The target was the endonuclease/exonuclease/phosphatase domain-containing protein from Araneus ventricosus.

Target sequence: MTIKITKNSKAFTIISSYSSPYANFREILDELTDISTNINGEEYLIGGDFNAHSQRWGYRDEDSRGKQLQEFIAEKHIFLLNSSDSPPTFEHNNKQGWPDITMVSNHSLAAICEWDVL

Starting minibinder: MSVEELLRELGLRQVRVRIVKNVEDLEDPEVIRRKLPEAKRGFIVRFEDSKGNILAILVPYPKRR

Structure prediction before any mutation:
């Protein structure tokens, strides 16, 4: 899902994504690549529930999805907004996690963004 | 061109992203809502202009991916 904010030929795109723990995660990352390619040169923000583990966004471990997402971030030169010490972003049935990831397309956008858990 | 310039042209100057653990618990009256068909999770993108006015959008996660 995308929301595009435009004025005077300038644009900012908000991308919302979800990957269930049973989905093929590489397909989700390929879809994000397609979206970012189609908006070529425009700035964007990706907010997603990726069911991925990494110490970079709060988990104590790293799983295959977390490794793939970190490789995607590095390859696309994307910037993670999550804090590694944030409180859990998800709580349900006595389970807690950090499946919610926020990324932005470039450093200058990251510098004007604040991130927290409500 | 930068998002900072775009925000300035829209009269906006700050972006805040807020992870929402439970959409039902939102109390902020400034959040622009659409009826969320059964979506319980998402995030808020919040903009503030130079006069302190707030524009906030609740962005739901898609149901199936």
């Amino acid at each position: 899902m995308t929301i595009k904010i435009t004025k005077n030929s300038k644009a900012f795109t908000i991308i919302s994504s979800y990957s269930s723990p049973y989905a093929n995660f590489r397909e989700i990352l390929d879809e994000l690549t397609d979206i970012s390619t189609n908006i070529n040169g425009e700035e964007y923000l990706i907010g997603g529930d990726f069911n991925a583990h990494s110490q970079r966004w709060g988990y104590r471990d790293e799983d295959s999805r977390g490794k793939q997402l970190q490789e995607f971030i590095a390859e696309k030169h994307i910037f993670l907004l999550n804090s590694s010490d944030s409180p859990p972003t998800f709580e349900h049935n006595n389970k807690q996690g950090w499946p919610d990831i926020t990324m932005v397309s470039n450093h200058s956008l990251a510098a004007i963004c604040e991130w927290d858990v409500l | 061109m930068s998002v900072e310039e775009l925000l300035r042209e829209l009269g906006l100057r700050q972006v805040r992203v807020r992870i929402v653990k439970n959409v039902e618990d939102l109390e902020d009256p400034e959040v622009i809502r659409r009826k969320l068909p059964e979506a319980k999770r998402g995030f808020i993108v919040r903009f503030e202009d130079s006069k302190g006015n707030i524009l906030a959008i609740l962005v739901p996660y898609p149901k199936r991916r």

Nothing was measured in the laboratory; all structures and outcomes were computed predictions.

## Variant 1

The edits p.Val15Glu/p.Arg18Gln altered the binder's first strand. Val15 had packed on target Cys113 and paired with the Glu114 backbone, while Arg18 had touched Leu118 and salt-bridged Asp116. Predicted affinity fell sharply relative to the starting design, which remained the current lead. No reliable pose emerged, possibly because both edits added net negative charge beside an acidic target strand.

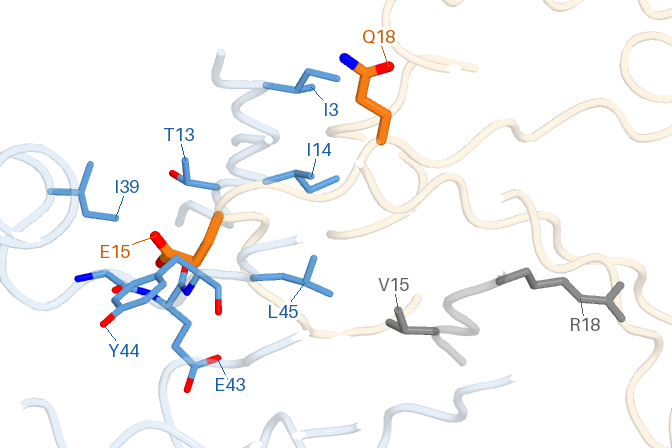
p.Val15Glu/p.Arg18Gln overlaid on the earlier pose near target Ile14, Glu43 and Leu45, with old side chains gray, new ones orange and target residues blue. Each close-up shows one of several predicted models, with close polar atoms joined by dashes; the discussion ignores those that don't recur across predictions.

## Variant 2

The edit p.Lys63Arg replaced a binder loop residue with no stable target contact. It seemed to help predicted binding and was carried forward. Arg63 also lacked stable contacts, and although the binder's helix gained and lost some packing, the contacts did not explain the gain.

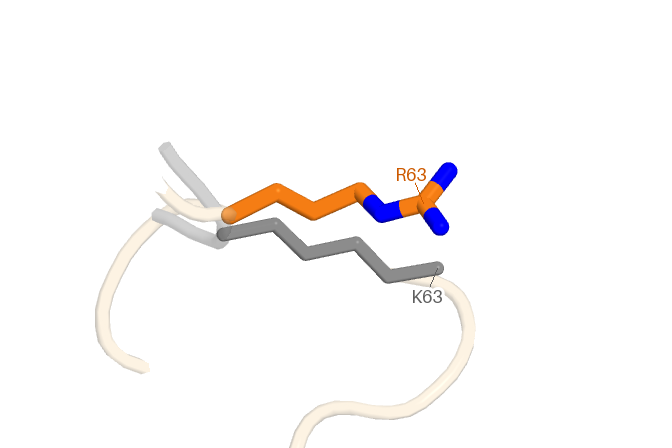
p.Lys63Arg, with no target residue close enough to draw.

## Variant 3

In p.Leu6Arg/p.Leu12Ile, binder helix residue Leu6 had touched target Lys10 and Glu43, and loop residue Leu12 had touched Phe12. The pair improved modelled binding and entered the current lead. Arg6 salt-bridged target Glu43 and hydrogen-bonded to the Gly41 backbone, while Ile12 kept the Phe12 contact. A cation probably suited this acidic spot, though neither edit was tested alone.

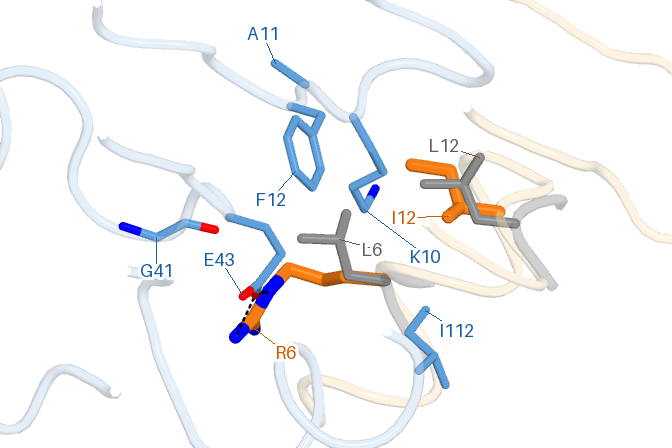
p.Leu6Arg/p.Leu12Ile with target Lys10, Phe12, Gly41 and Glu43.

## Variant 4

This variant carried p.Arg6Tyr/p.Val17Asp/p.Arg18Ser/p.Leu36Tyr. Binder Arg6 and Arg18 had salt-bridged target Glu43 and Asp116, respectively; strand residue Val17 had packed on Thr102 and Trp115, and loop residue Leu36 on Met1. With these edits, the binder was expected to bind far worse, and they were dropped. No dependable pose was found. Plausible causes included the removed cations and an aspartate at a nonpolar contact.

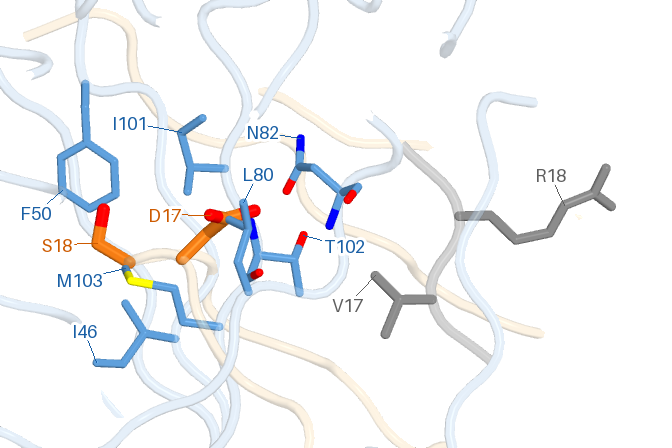
p.Val17Asp/p.Arg18Ser overlaid on the earlier pose near target Phe50, Ile101 and Thr102.

## Variant 5

The edit p.Met1Tyr replaced the binder's first residue, which had rested on target Lys10. Predicted affinity fell relative to the current lead, and Met1 was retained. Tyr1 made no lasting contact, and binder Val3 lost target Glu43. Flexible methionine may have fitted along the lysine better than a rigid ring.

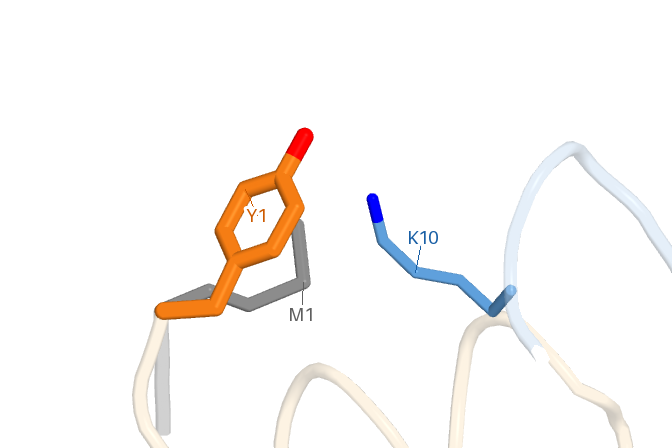
p.Met1Tyr with target Lys10.

## Variant 6

This variant combined p.Val3His/p.Phe47Leu/p.Tyr61Asp/p.Arg64Asn. In the binder's helix, Val3 had touched target Glu43, Asn106 and Ser108; in its second strand, Phe47 had touched Ile5, Phe12 and Ile14. Loop residue Tyr61 had lain against target Gly48, Asp49 and Asp100, and Arg64 had grazed Tyr18. The combination seemed to help predicted binding and became the current lead.

His3 hydrogen-bonded to target Glu43 and Asn106, which valine's side chain could not do. Leu47 kept only Phe12, Asp61 packed on Tyr18 near the like-charged Asp49, and Asn64 had no steady partner. Binder Arg6 still touched target Glu43 but lost its salt bridge. Histidine's polar fit was a plausible benefit, although no edit was isolated.

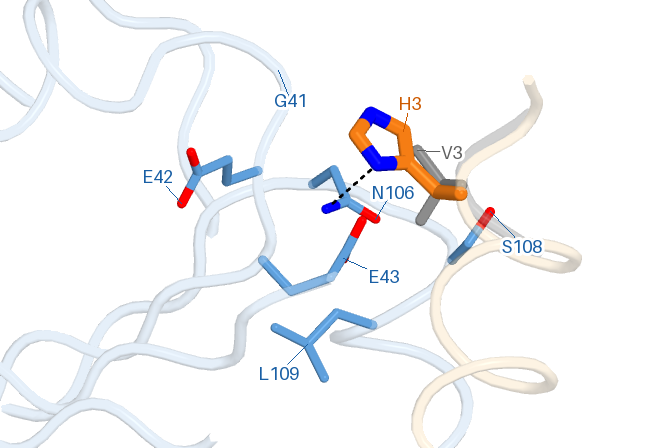
p.Val3His with target Gly41, Glu43, Asn106 and Ser108.

## Variant 7

In p.His3Asn/p.Leu47Met, binder His3 had hydrogen-bonded to target Glu43 and Asn106, and Leu47 had touched Phe12. The pair weakened modelled binding and was not kept. Asn3 only packed on target Asn106, while Met47 added Ile5, and binder Arg41 lost its salt bridge to target Asp49. Asparagine may have been too short to reproduce histidine's hydrogen bonds.

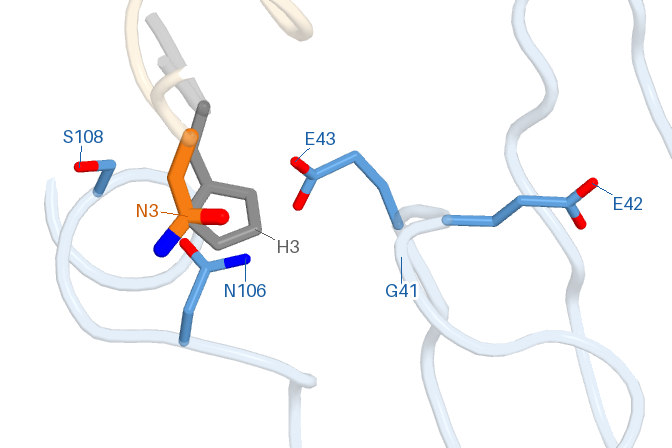
p.His3Asn with target Gly41, Glu43 and Asn106.

## Variant 8

The edits p.Gln14Arg/p.Asp61Glu replaced binder strand residue Gln14, which had brushed target Ile112 and Glu114, and Asp61, which had packed on Tyr18. The binder was expected to bind about as well as before, so the current lead stood. Arg14 salt-bridged target Glu114 and Glu61 hydrogen-bonded to Ser16. These gains may have been offset when binder Phe43 lost target Ile14 and Leu45.

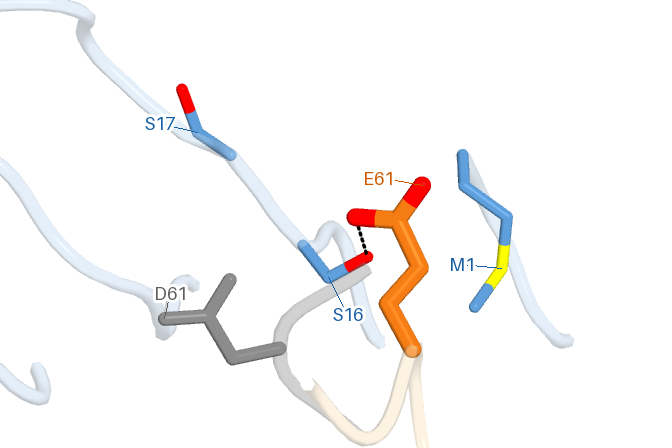
p.Asp61Glu with target Met1, Ser16 and Ser17, the old binder overlaid on the new pose.

## Variant 9

In p.Arg16Asn/p.Val17Tyr, binder strand residue Arg16 had salt-bridged target Asp116. Val17 had packed on target Thr102 and Trp115 and paired with the Glu114 and Asp116 backbone. Predicted affinity dropped steeply, and the variant was discarded. No trustworthy pose remained; tyrosine may have been too bulky for the paired strands, though the arginine was removed too.

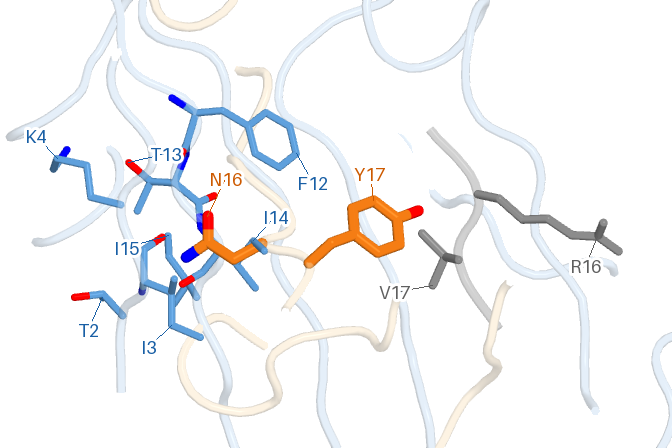
p.Arg16Asn/p.Val17Tyr overlaid on the earlier pose near target Ile3, Phe12 and Ile14.

## Variant 10

The edits p.Phe43Gln/p.Leu47His altered the binder's second strand, where Phe43 had packed on target Ile14, Tyr18, Leu45 and Gly47, and Leu47 on Phe12. They seemed to hurt predicted binding severely and were rejected. Neither new residue held a contact, and the pose shifted. Polar side chains probably suited this largely hydrophobic face poorly.

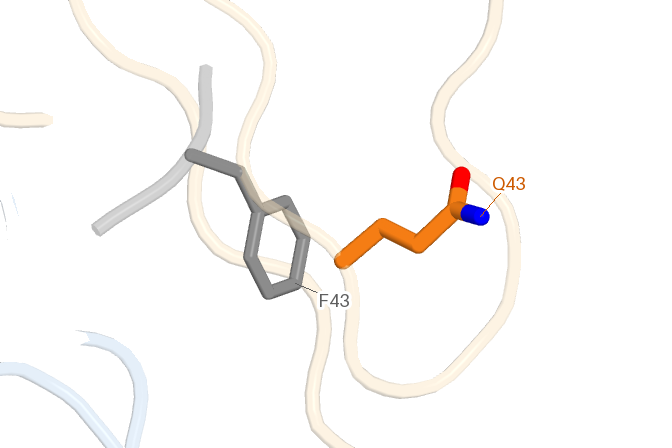
p.Phe43Gln, the old binder overlaid on the new pose, with no target residue close enough to draw.

## Variant 11

In the helix edits p.His3Glu/p.Glu9Lys, binder His3 had bonded to target Glu43 and Asn106, and Glu9 had made a backbone hydrogen bond with Asn8. Modelled binding weakened, leaving the current lead unchanged. Glu3 hydrogen-bonded to target Ser108 instead, while Lys9 kept its backbone bond and touched Lys10. Both edits placed like charges near each other, a possible cause.

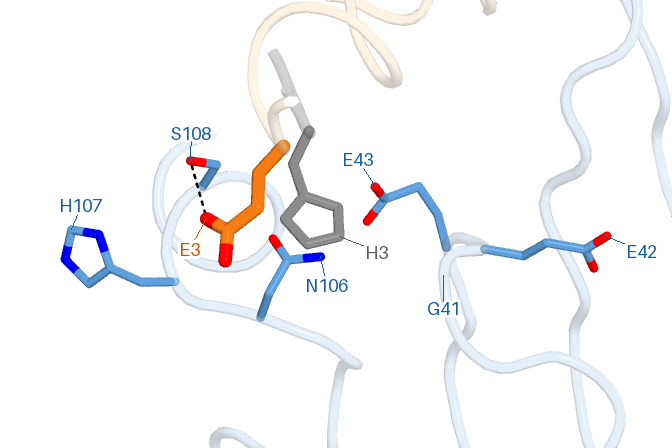
p.His3Glu with target Glu43, Asn106 and Ser108.

## Variant 12

This variant carried p.Leu10Phe/p.Val15Ala/p.Ile19Leu/p.Arg63Gln. Binder helix residue Leu10 had touched target Lys10, Ala11, Phe12 and Glu43. Strand residue Val15 had packed on target Cys113, and Ile19 on Thr89, Asp100, Trp115 and Val117. In the current lead, Arg63 salt-bridged target Asp49 and hydrogen-bonded to the Ser19 backbone. The edited binder was expected to bind much worse and was set aside. It had no reliable pose; losing strand-favoring beta-branched residues and a cation may have contributed.

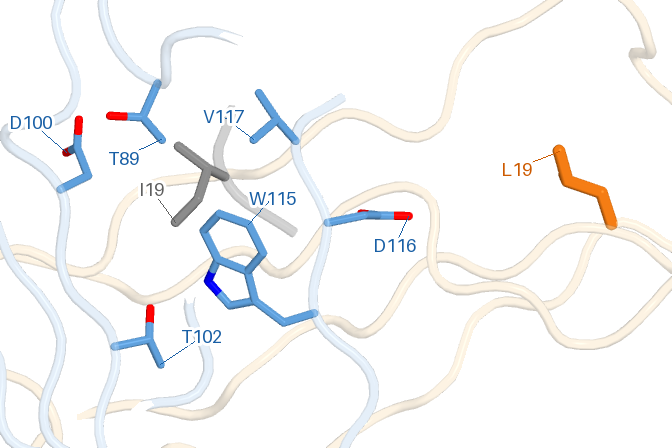
p.Ile19Leu overlaid on the earlier pose with target Thr89, Asp100, Trp115 and Val117.

## Variant 13

In p.Val15Ile/p.Asp61Tyr, binder Val15 had touched target Cys113 and paired with the Ile112 and Glu114 backbone, and Asp61 had touched Tyr18. Predicted affinity declined, and neither edit was kept. Ile15 added packing on target Phe12 and Ile112, and Tyr61 regained Gly48, Asp49 and Asp100. Those gains did not explain the decline, but the binder's helix lost contacts with target Gly41, Glu43 and Ser108.

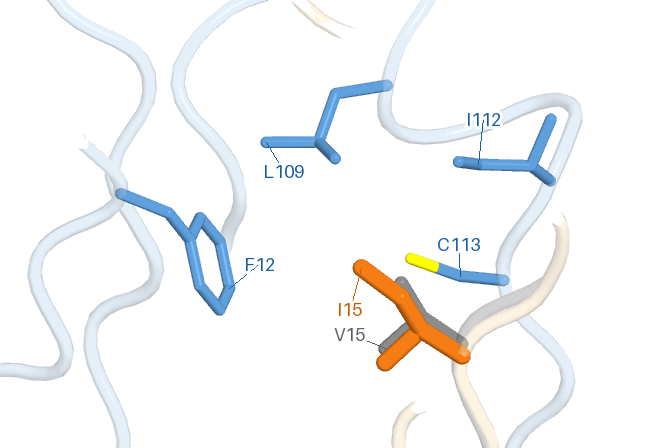
p.Val15Ile with target Phe12, Ile112 and Cys113.

## Variant 14

The edits p.Ile19Val/p.Asp61Phe replaced binder Ile19, which had packed around target Trp115 and Val117, and Asp61, beside Tyr18. They seemed to hurt predicted binding and were dropped. Val19 kept the backbone pairing but lost target Val117, while Phe61 lay against Gly48, Asp49 and Asp100. Valine may have underfilled its site, or the ring at 61 may have been unfavorable, a reading also consistent with variants 6 and 13.

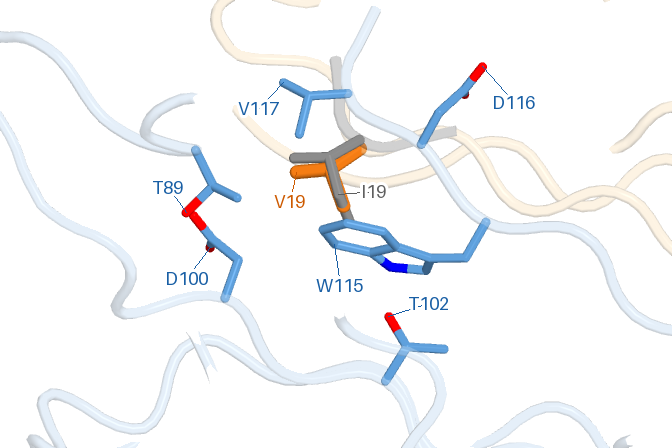
p.Ile19Val with target Thr89, Asp100, Trp115 and Val117.

## Variant 15

In p.Arg16Glu/p.Leu47Phe, binder Arg16 had salt-bridged target Asp116, and Leu47 had touched Phe12. The pair neither helped nor hurt modelled binding appreciably and was not adopted. Glu16 sat near the like-charged target Glu114 and Asp116, while Phe47 regained Ile5 and Ile14. Either packing offset repulsion or both mattered little. Arg16 thus appeared replaceable, pointing toward Tyr17 as the likelier problem in variant 9.

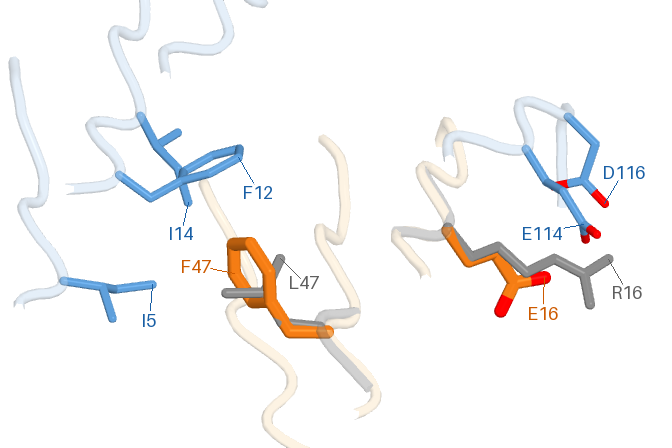
p.Arg16Glu/p.Leu47Phe with target Ile5, Phe12, Ile14, Glu114 and Asp116.

## Variant 16

The edits p.Gln14Met/p.Arg63Tyr replaced binder Gln14, lightly touching target Ile112 and Glu114, and Arg63, salt-bridged to Asp49. The binder was expected to bind worse, so the current lead stayed. Met14 packed on target Glu114, and Tyr63 hydrogen-bonded to Asp100 but could not keep the salt bridge. This acidic patch may have preferred arginine's charge, although charge alone could not explain its earlier advantage over lysine.

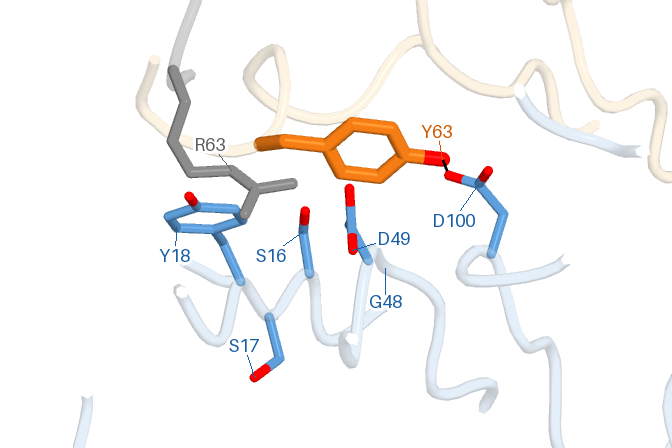
p.Arg63Tyr with target Tyr18, Asp49 and Asp100, the old binder overlaid on the new pose.

## Variant 17

In p.Gln14Glu/p.Leu47Asp, binder Gln14 had skimmed target Ile112 and Glu114, and Leu47 had packed on Phe12. Predicted affinity fell sharply, and both edits were rejected. Glu14 sat near the like-charged target Glu114, Asp47 held no contact, and the pose moved. As in variant 10, a polar residue facing the hydrophobic patch was a likely cause, perhaps compounded by repulsion.

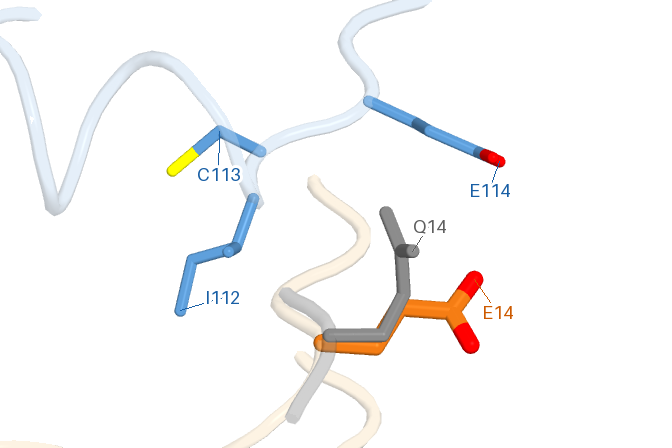
p.Gln14Glu with target Ile112, Cys113 and Glu114.

## Variant 18

This variant combined p.His3Tyr/p.Glu9Leu/p.Val17Trp/p.Arg18Lys. Binder His3 had bonded to target Glu43 and Asn106, Glu9 to Asn8, and Arg18 to Asp116, while Val17 had packed on Thr102 and Trp115. The combination seemed to hurt predicted binding greatly and was discarded. No credible pose emerged. Tryptophan may have crowded the strand pairing, though the edits could not be separated.

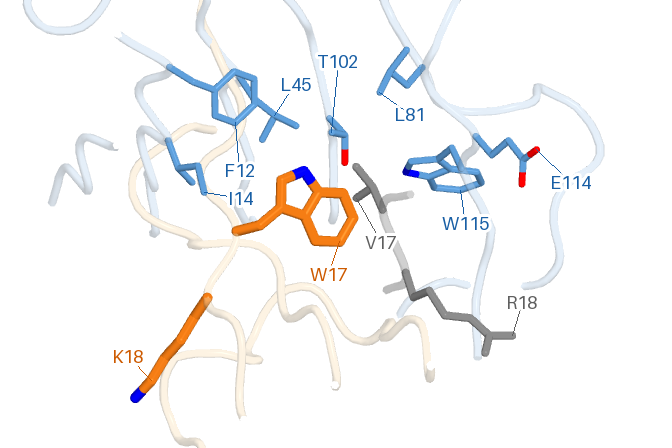
p.Val17Trp/p.Arg18Lys overlaid on the earlier pose near target Leu45, Thr102 and Trp115.

## Final design

Variant 6 was the best overall, with a confidently modelled interface and far better predicted binding than the start. It carried p.Val3His/p.Leu6Arg/p.Leu12Ile/p.Phe47Leu/p.Tyr61Asp/p.Lys63Arg/p.Arg64Asn.

Final sequence: MSHEERLRELGIRQVRVRIVKNVEDLEDPEVIRRKLPEAKRGFIVRLEDSKGNILAILVPDPRNR

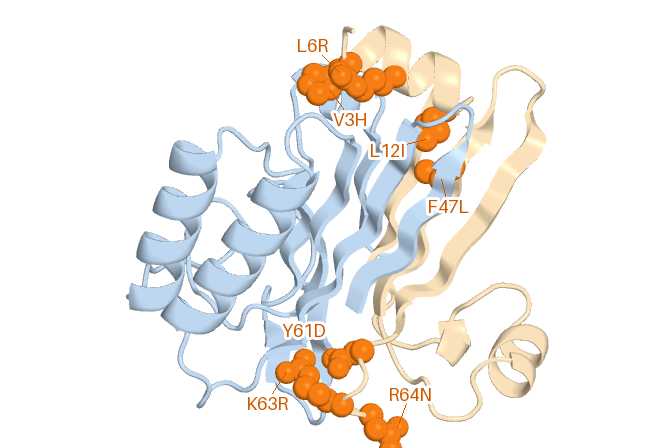
The final complex, with the target pale blue, the binder pale orange and side chains differing from the start as orange spheres.

The predictions favored a binder strand paired with target Ile112 to Leu118, presenting beta-branched Val15, Val17 and Ile19 and an Arg18 salt bridge to Asp116. They also favored nonpolar residues against target Phe12, Ile14 and Leu45: binder Phe43, with leucine or phenylalanine at 47. In the binder's helix, the preferred arrangement placed His3 between target Glu43 and Asn106 and Arg6 beside Glu43, with the preceding Met1 on Lys10. Binder Arg41 and Arg63 complemented the acidic patch around target Asp49, while positions 14 and 16 tolerated some substitutions.

The predictions disfavored charged or bulky residues at binder position 17, polar residues at 43 and 47, replacement of His3 or Met1, and aromatic rings at 61 or 63. Most of these preferences were inferred from combined edits, and added contacts alone often brought no predicted gain.